Researcher: The target is a DUF2158 domain-containing protein, with this sequence: MKTGDTIELIEDTSFYKKGRKAHFIKISDRNPNNIEIVWFGEEHAYKEFGDVDEYPIKLFKKVDTE

The starting design is a 90-residue minibinder: GPKISREEAKELVFDIKFELEAKKPKSPKEVIDIILSVVKKSLKNSKIVKKAERLFEEVLEKAEADPENSTPETVAFIAIFTLYKYLLAD

Backbone model:
């Protein structure tokens, strides 16, 4: 995965359903098994505040062109 | 000026998101209660905490007035965005 890749959630989380798309940002500095992501629809919080979510990389798959 | 540093705000929001994932709230009220709990633990200034509490009450009121469009996830996002705007703006 590279920064800006489109990824897709493959299992439900607390708030997000399987199939939800996100932007991959980077591997977490806190935990190399986790990634920092930005959900589609929430890009303005990333642009304005640098806000990202952190999840295990195993919960996502890379998808080709959106 | 900002009430806290950008780094402090990011740490606070990370803690909020960690608790939301752990506790899996099922309603806007539960979401707001969790967020406020973390804010009260993390921020020392009682004036800032009181203002944040009032902002969260407004978010909850709007969510309860429009329940069809107000999921726990949308309420969490709005509350966190509002918190960022308050803590980092001006």
């Amino acid at each position: 995965m590279k920064t800006g890749d489109t990824i897709e959630l493959i299992e439900d989380t607390s708030f997000y359903k399987k199939g939800r798309k996100a932007h991959f940002i980077k591997i977490s500095d806190r935990n190399p098994n986790n990634i920092e992501i930005v959900w589609f629809g929430e890009e303005h919080a990333y642009k304005e505040f640098g806000d990202v979510d952190e999840y295990p990389i195993k919960l996502f798959k890379k998808v080709d062109t959106e | 000026g900002p009430k806290i540093s950008r780094e402090e705000a990011k740490e606070l929001v990370f803690d909020i998101k960690f608790e939301l994932e752990a506790k899996k709230p099922k309603s806007p009220k539960e979401v707001i209660d969790i967020i406020l709990s973390v804010v009260k633990k993390s921020l020392k200034n009682s004036k800032i905490v009181k203002k944040a509490e009032r902002l969260f009450e407004e978010v909850l009121e709007k969510a309860e007035a429009d329940p069809e469009n107000s999921t726990p996830e949308t309420v969490a996002f709005i509350a966190i965005f509002t918190l960022y705007k308050y803590l980092l703006a001006d």

Where do they meet?

Modeller: The binder's first helix faces target Ser14, Phe15, Arg30 and the stretch from Phe49 to Glu54. Its fourth helix runs from target Phe15 past His44 and Ala45 to Phe49 and Asp51. All structures and binding effects here are computed estimates, not measurements.

Researcher: The first step is E73L+L88M. Binder Glu73 touches target Phe15 and forms a salt bridge with Arg20, while binder Leu88 rests on target Phe49. What is this likely to do to binding?

Modeller: Likely diminish it greatly. No reliable complex emerges, and either replacement could be responsible.

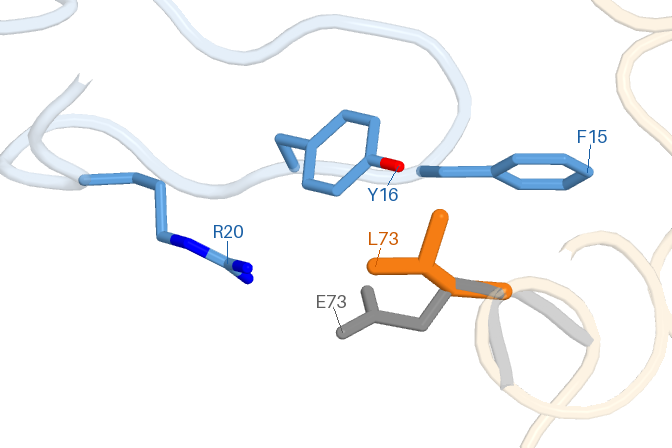
E73L overlaid on the earlier pose near target Phe15, Tyr16 and Arg20, with the old side chain gray, the new one orange and target residues blue. The close-ups each come from a single predicted structure, whose polar contacts are dashed; the text goes by what most predictions agree on, which may be fewer bonds.

Researcher: Binder Tyr84 lies against target Phe49 and hydrogen-bonds to Asp51, and binder Lys85 also leans on Phe49. Does Y84L+K85M sacrifice binding strength?

Modeller: Yes, predicted strength drops sharply, and the placement becomes uncertain. Leucine cannot make that hydrogen bond, though the paired change leaves the cause open.

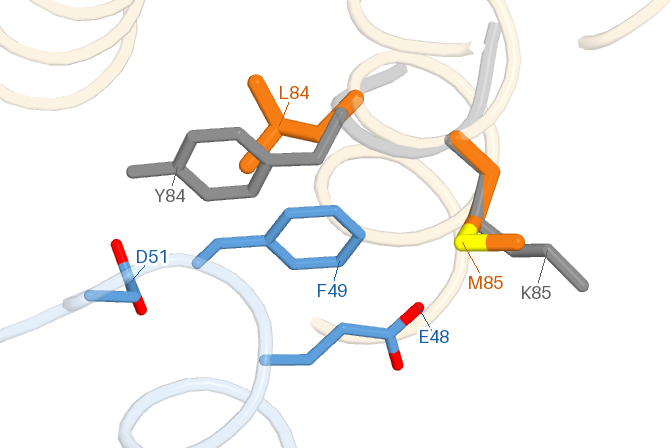
Y84L+K85M overlaid on the earlier pose near target Glu48, Phe49 and Asp51.

Researcher: In the first helix, binder Val13 grazes target Asp51, and binder Phe14 contacts target Arg30 and Glu54. Should V13A+F14Y be carried forward?

Modeller: No, it seems to undermine predicted binding severely. Without a dependable structure, contacts cannot explain why.

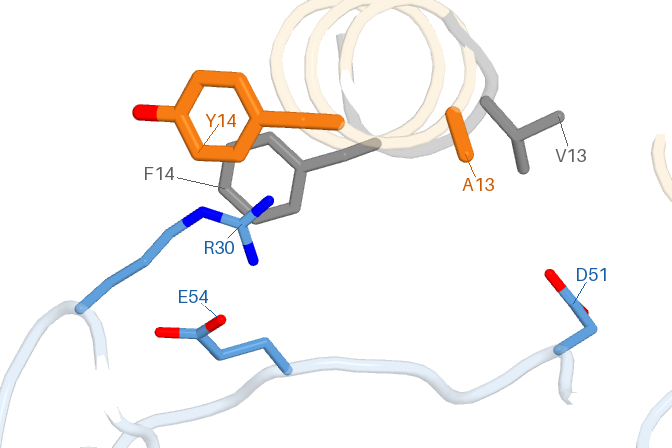
V13A+F14Y overlaid on the earlier pose near target Arg30, Asp51 and Glu54.

Researcher: Binder Lys17 forms salt bridges with target Asp51 and Asp53 and hydrogen-bonds to Val52's backbone. Binder Glu21 bonds to target Ser14's backbone. Is K17F+E21D better, worse or the same?

Modeller: Far worse in the prediction, with no settled arrangement. Phenylalanine cannot complement that acidic patch, and aspartate has less reach than glutamate. Either might matter.

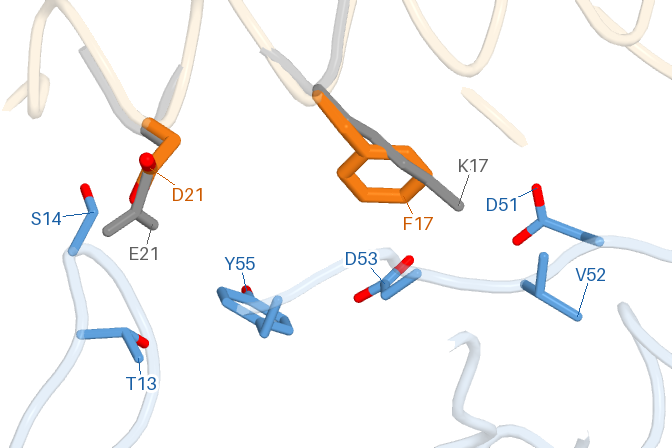
K17F+E21D overlaid on the earlier pose near target Ser14, Asp51, Val52 and Asp53.

Researcher: Binder Leu20 touches target Phe15, and its backbone hydrogen-bonds to Ser14. True or false: L20F makes a weaker binder.

Modeller: False, it is predicted to be much stronger and becomes the working design. Phe20 keeps both interactions, and binder Arg6 now also rests against target Phe49. The larger aromatic side chain probably fits more snugly around Phe15.

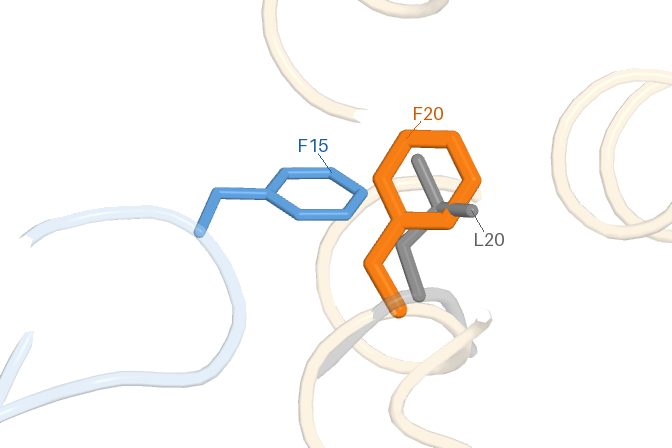
L20F beside target Phe15.

Researcher: Binder Pro72, in the fourth helix, also meets target Phe15. What is P72F likely to do?

Modeller: Likely weaken binding greatly, leaving no trustworthy complex. A bulky ring may crowd this spot, or proline may help shape the helix.

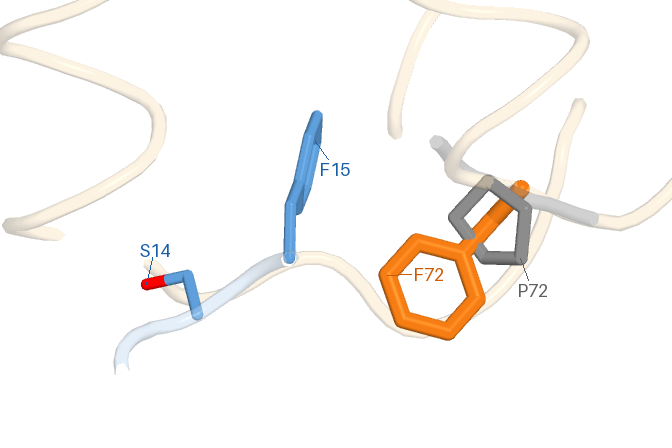
P72F near target Ser14 and Phe15.

Researcher: Binder Phe14 sits against target Arg30 and Glu54. Binder Glu73 now touches target Phe15 and Tyr16, pairs with Arg20 and lies near the like-charged Glu42. Does F14Y+E73Q sacrifice strength?

Modeller: No, predicted strength improves, and both join the working design. Tyr14 keeps the same partners. Gln73 stays against Phe15 and Tyr16, giving up the salt bridge but also the unfavorable charge pairing. That relief may help, as may tyrosine's greater polarity between charged residues, but neither replacement can claim the gain alone.

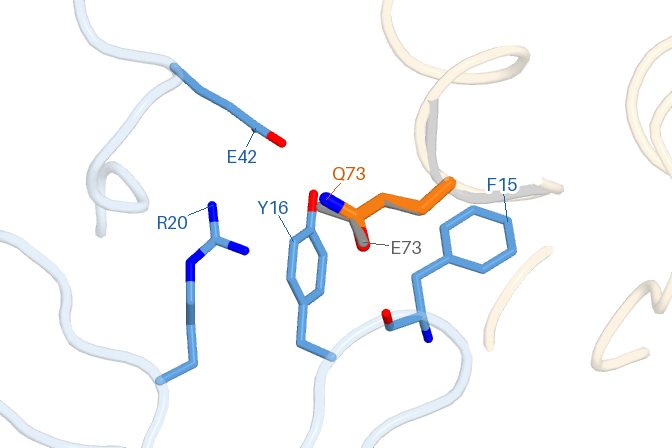
E73Q among target Phe15, Tyr16, Arg20 and Glu42.

Researcher: Binder Lys47, in the third helix, has no lasting target contact, while binder Phe81 lies against target His44, Ala45 and Phe49. Should K47R+F81Y go forward?

Modeller: It's optional, as predicted binding seems unaffected, and both are left out. Arg47 stays clear of the target. Tyr81 keeps His44 and Phe49, loses Ala45 and hydrogen-bonds to Glu48, apparently an even trade.

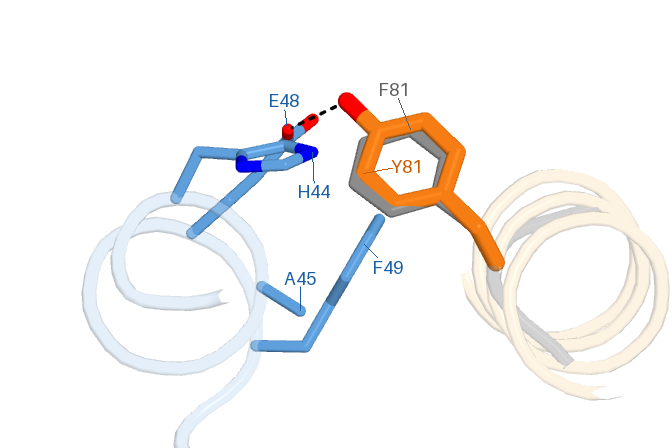
F81Y near target His44, Ala45, Glu48 and Phe49.

Researcher: Binder Ser27 is a loop residue with no persistent target partner. Is S27T better, worse or the same as the working design?

Modeller: Predicted to be about the same. Threonine finds no partner either, which probably explains it.

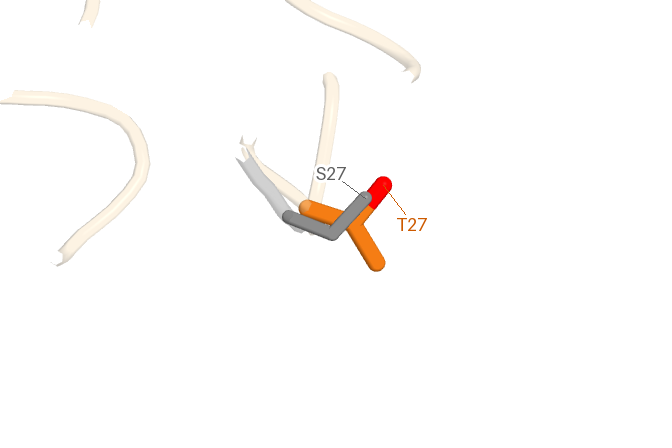
S27T, with no target residue close enough to draw.

Researcher: Back to binder Phe81, against target His44, Ala45 and Phe49. True or false: F81Y alone weakens binding.

Modeller: False, predicted binding barely shifts. Tyr81 bonds to Glu48 and retains Phe49, but loses His44 and Ala45. An exposed hydrogen bond may add little, since water competes for it.

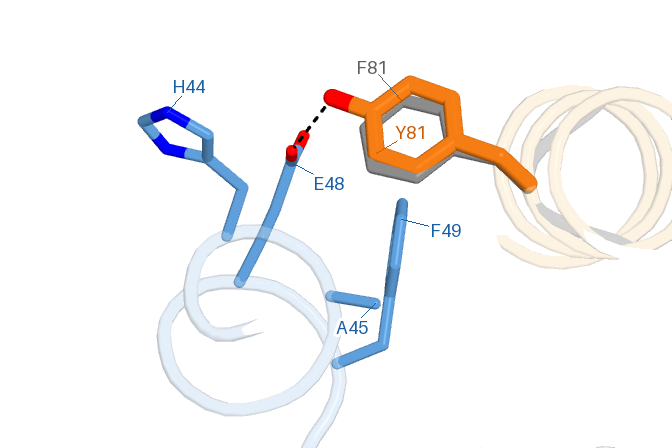
F81Y alone near target His44, Ala45, Glu48 and Phe49.

Researcher: Binder Lys24, in a loop, brushes target Ser14, and binder Tyr84 engages target Phe49 and Asp51. What is K24A+Y84L likely to do?

Modeller: Likely diminish binding greatly. Ala24 rests on Ser14, and Leu84 touches both old partners without the Asp51 hydrogen bond. Binder Glu21 and Gln73 gain bonds to the target's Thr13–Phe15 loop, but binder Lys17 loses its bond to target Val52, and binder Phe20 its bond to Ser14. The interface appears to shift.

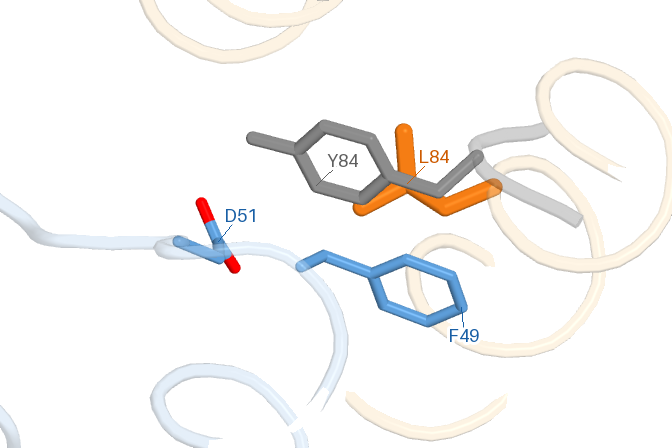
Y84L, from the K24A+Y84L variant, near target Phe49 and Asp51.

Researcher: Does Y84L alone sacrifice strength, with binder Tyr84 starting from those same contacts?

Modeller: Yes, the predicted loss is large. Leu84 touches only Phe49. Binder Lys17 again loses target Val52, and binder Arg6 no longer leans on Phe49. New salt bridges, from binder Lys10 to target Glu36 and binder Glu11 to target Arg30, don't compensate. Tyrosine's ring and hydroxyl probably hold this region in register.

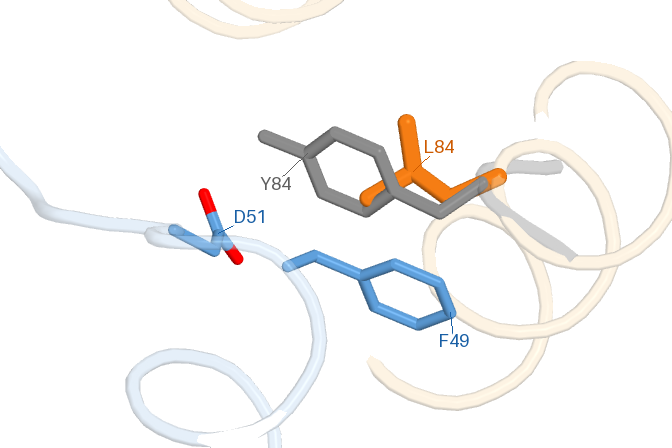
Y84L alone near target Phe49 and Asp51.

Researcher: Next door, binder Lys85 rests on target Phe49. Should K85V go forward?

Modeller: No, it seems to damage predicted binding badly, and no convincing complex forms. Short, branched valine may miss the ring that lysine's long chain reaches, and it suits helices less well.

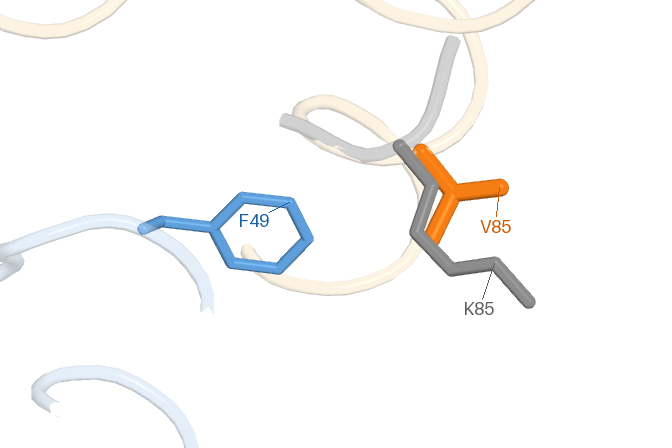
K85V beside target Phe49.

Researcher: Gly1, at the binder's tip, has no regular target contact. Is G1S better, worse or the same?

Modeller: Essentially the same in the prediction. Serine also stays off the interface, so presumably has little to influence.

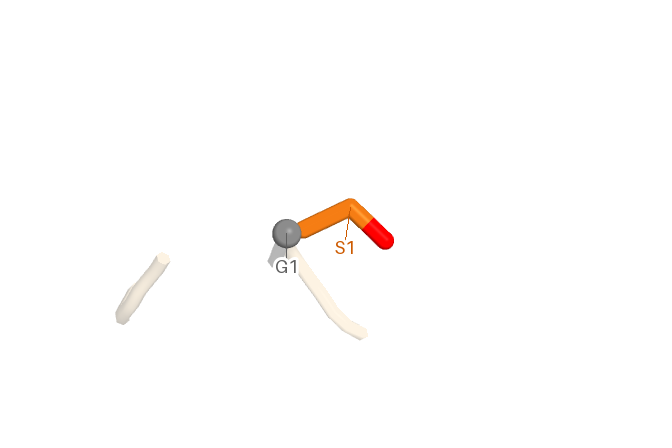
G1S, with no target residue near enough to draw.

Researcher: Binder Pro28, in the second helix, has no steady partner, while binder Tyr84 holds target Phe49 and Asp51. True or false: P28A+Y84L weakens binding.

Modeller: True, predicted binding falls steeply. Ala28 stays clear, and Leu84 touches both partners without hydrogen bonding. Binder Lys17 loses target Val52, and binder Lys85 loses Phe49. Binder Lys10 pairs with target Glu36 but approaches the like-charged Lys26. Y84L alone probably accounts for the drop.

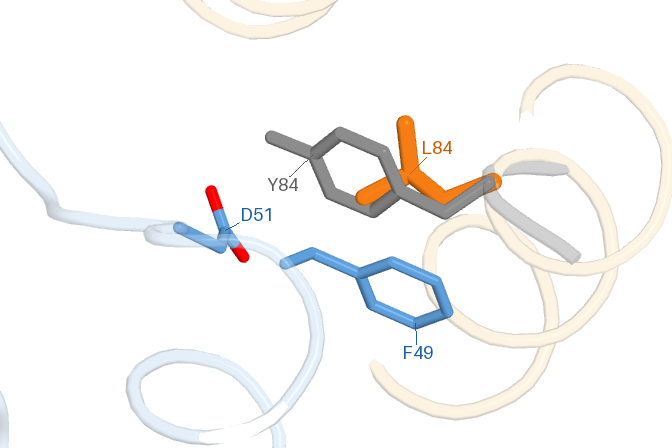
Y84L, from the P28A+Y84L variant, near target Phe49 and Asp51.

Researcher: What is Y84K likely to do, replacing the binder tyrosine that covers target Phe49 and bonds to Asp51?

Modeller: Likely reduce binding sharply, with no credible docking. Lysine could in principle pair with Asp51, so charge is apparently no substitute for a ring with a well-placed hydroxyl.

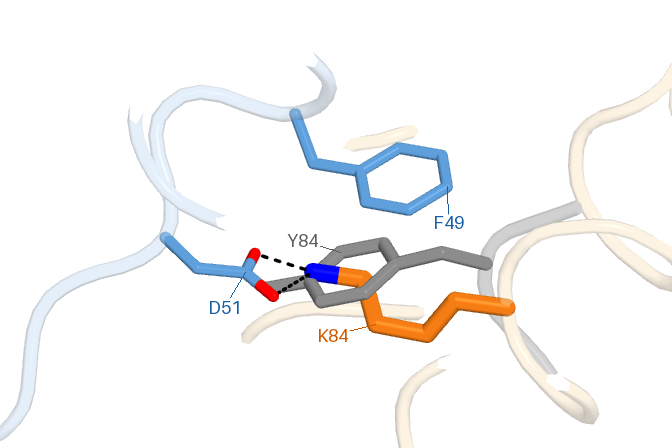
Y84K near target Phe49 and Asp51.

Researcher: Binder Phe81 contacts target His44, Ala45 and Phe49, and binder Tyr84 contacts Phe49 and Asp51. Does F81Y+Y84L sacrifice strength?

Modeller: Yes, a great deal of predicted strength. Tyr81 keeps its neighbors and bonds to Glu48, but Leu84 retains only Phe49. Binder Lys17 and Lys85 lose the same contacts as with P28A+Y84L, and binder Lys10 again approaches target Glu36 and Lys26. A hydroxyl at 81 seemingly cannot replace the one at 84.

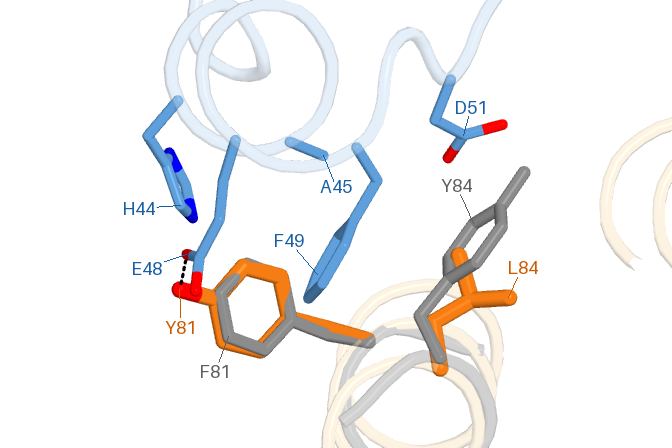
F81Y+Y84L near target His44, Ala45, Glu48, Phe49 and Asp51.

Researcher: Binder Pro28 sits off the interface, and binder Phe81 meets target His44, Ala45 and Phe49. Should P28A+F81Y go forward?

Modeller: It's optional, since predicted binding hardly changes, and the working design stays. Ala28 finds no partner, while Tyr81 keeps His44 and Phe49 and trades Ala45 for the Glu48 bond. Either aromatic residue seems adequate here.

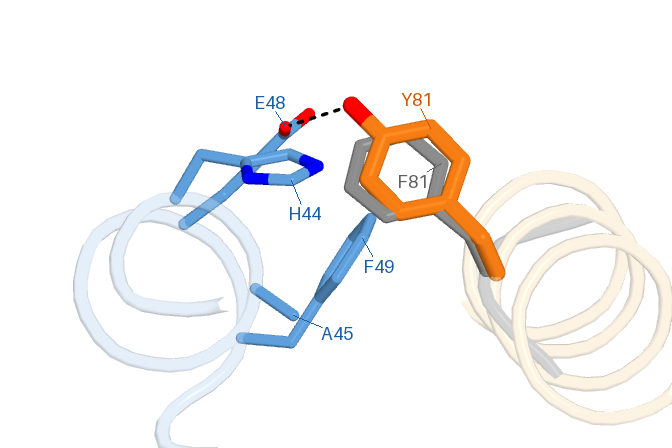
F81Y, from the P28A+F81Y variant, near target His44, Ala45, Glu48 and Phe49.

Researcher: Which design is best overall?

Modeller: The one carrying F14Y+L20F+E73Q, which is predicted to bind far better than the start, with a confidently modelled interface. Its sequence is: GPKISREEAKELVYDIKFEFEAKKPKSPKEVIDIILSVVKKSLKNSKIVKKAERLFEEVLEKAEADPENSTPQTVAFIAIFTLYKYLLAD

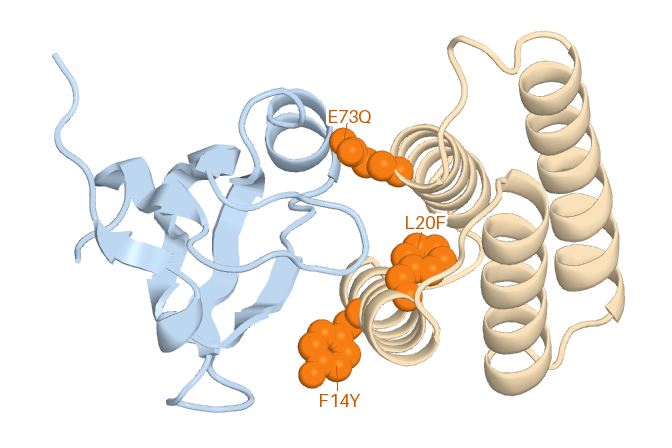
The final complex, with the target pale blue, the binder pale orange and side chains changed from the start as orange spheres.

Researcher: What does this target want from a binder?

Modeller: The predictions favor enclosing target Phe15 with binder Phe20, Pro25, Val31, Pro72, Gln73 and Ala76. Phenylalanine at 20 is the clearest gain, whereas the same ring at 72 is strongly disfavored. Neutral, polar Gln73 and aromatic Tyr14 are favored as a pair.

Around target His44, Ala45 and Phe49, they favor aromatic cover from binder Phe77, Phe81 or Tyr81, and Tyr84, with the long Lys85 alongside. Tyr84 also bonds to target Asp51, beside the positively charged binder Lys17, which engages Asp51, Val52 and Asp53. Binder Glu21 bonds to target Ser14 and Tyr55, although Lys17 and Glu21 are only changed together.

The predictions argue against leucine or lysine at 84 and valine at 85, and the replacements away from the interface offer no evident gain.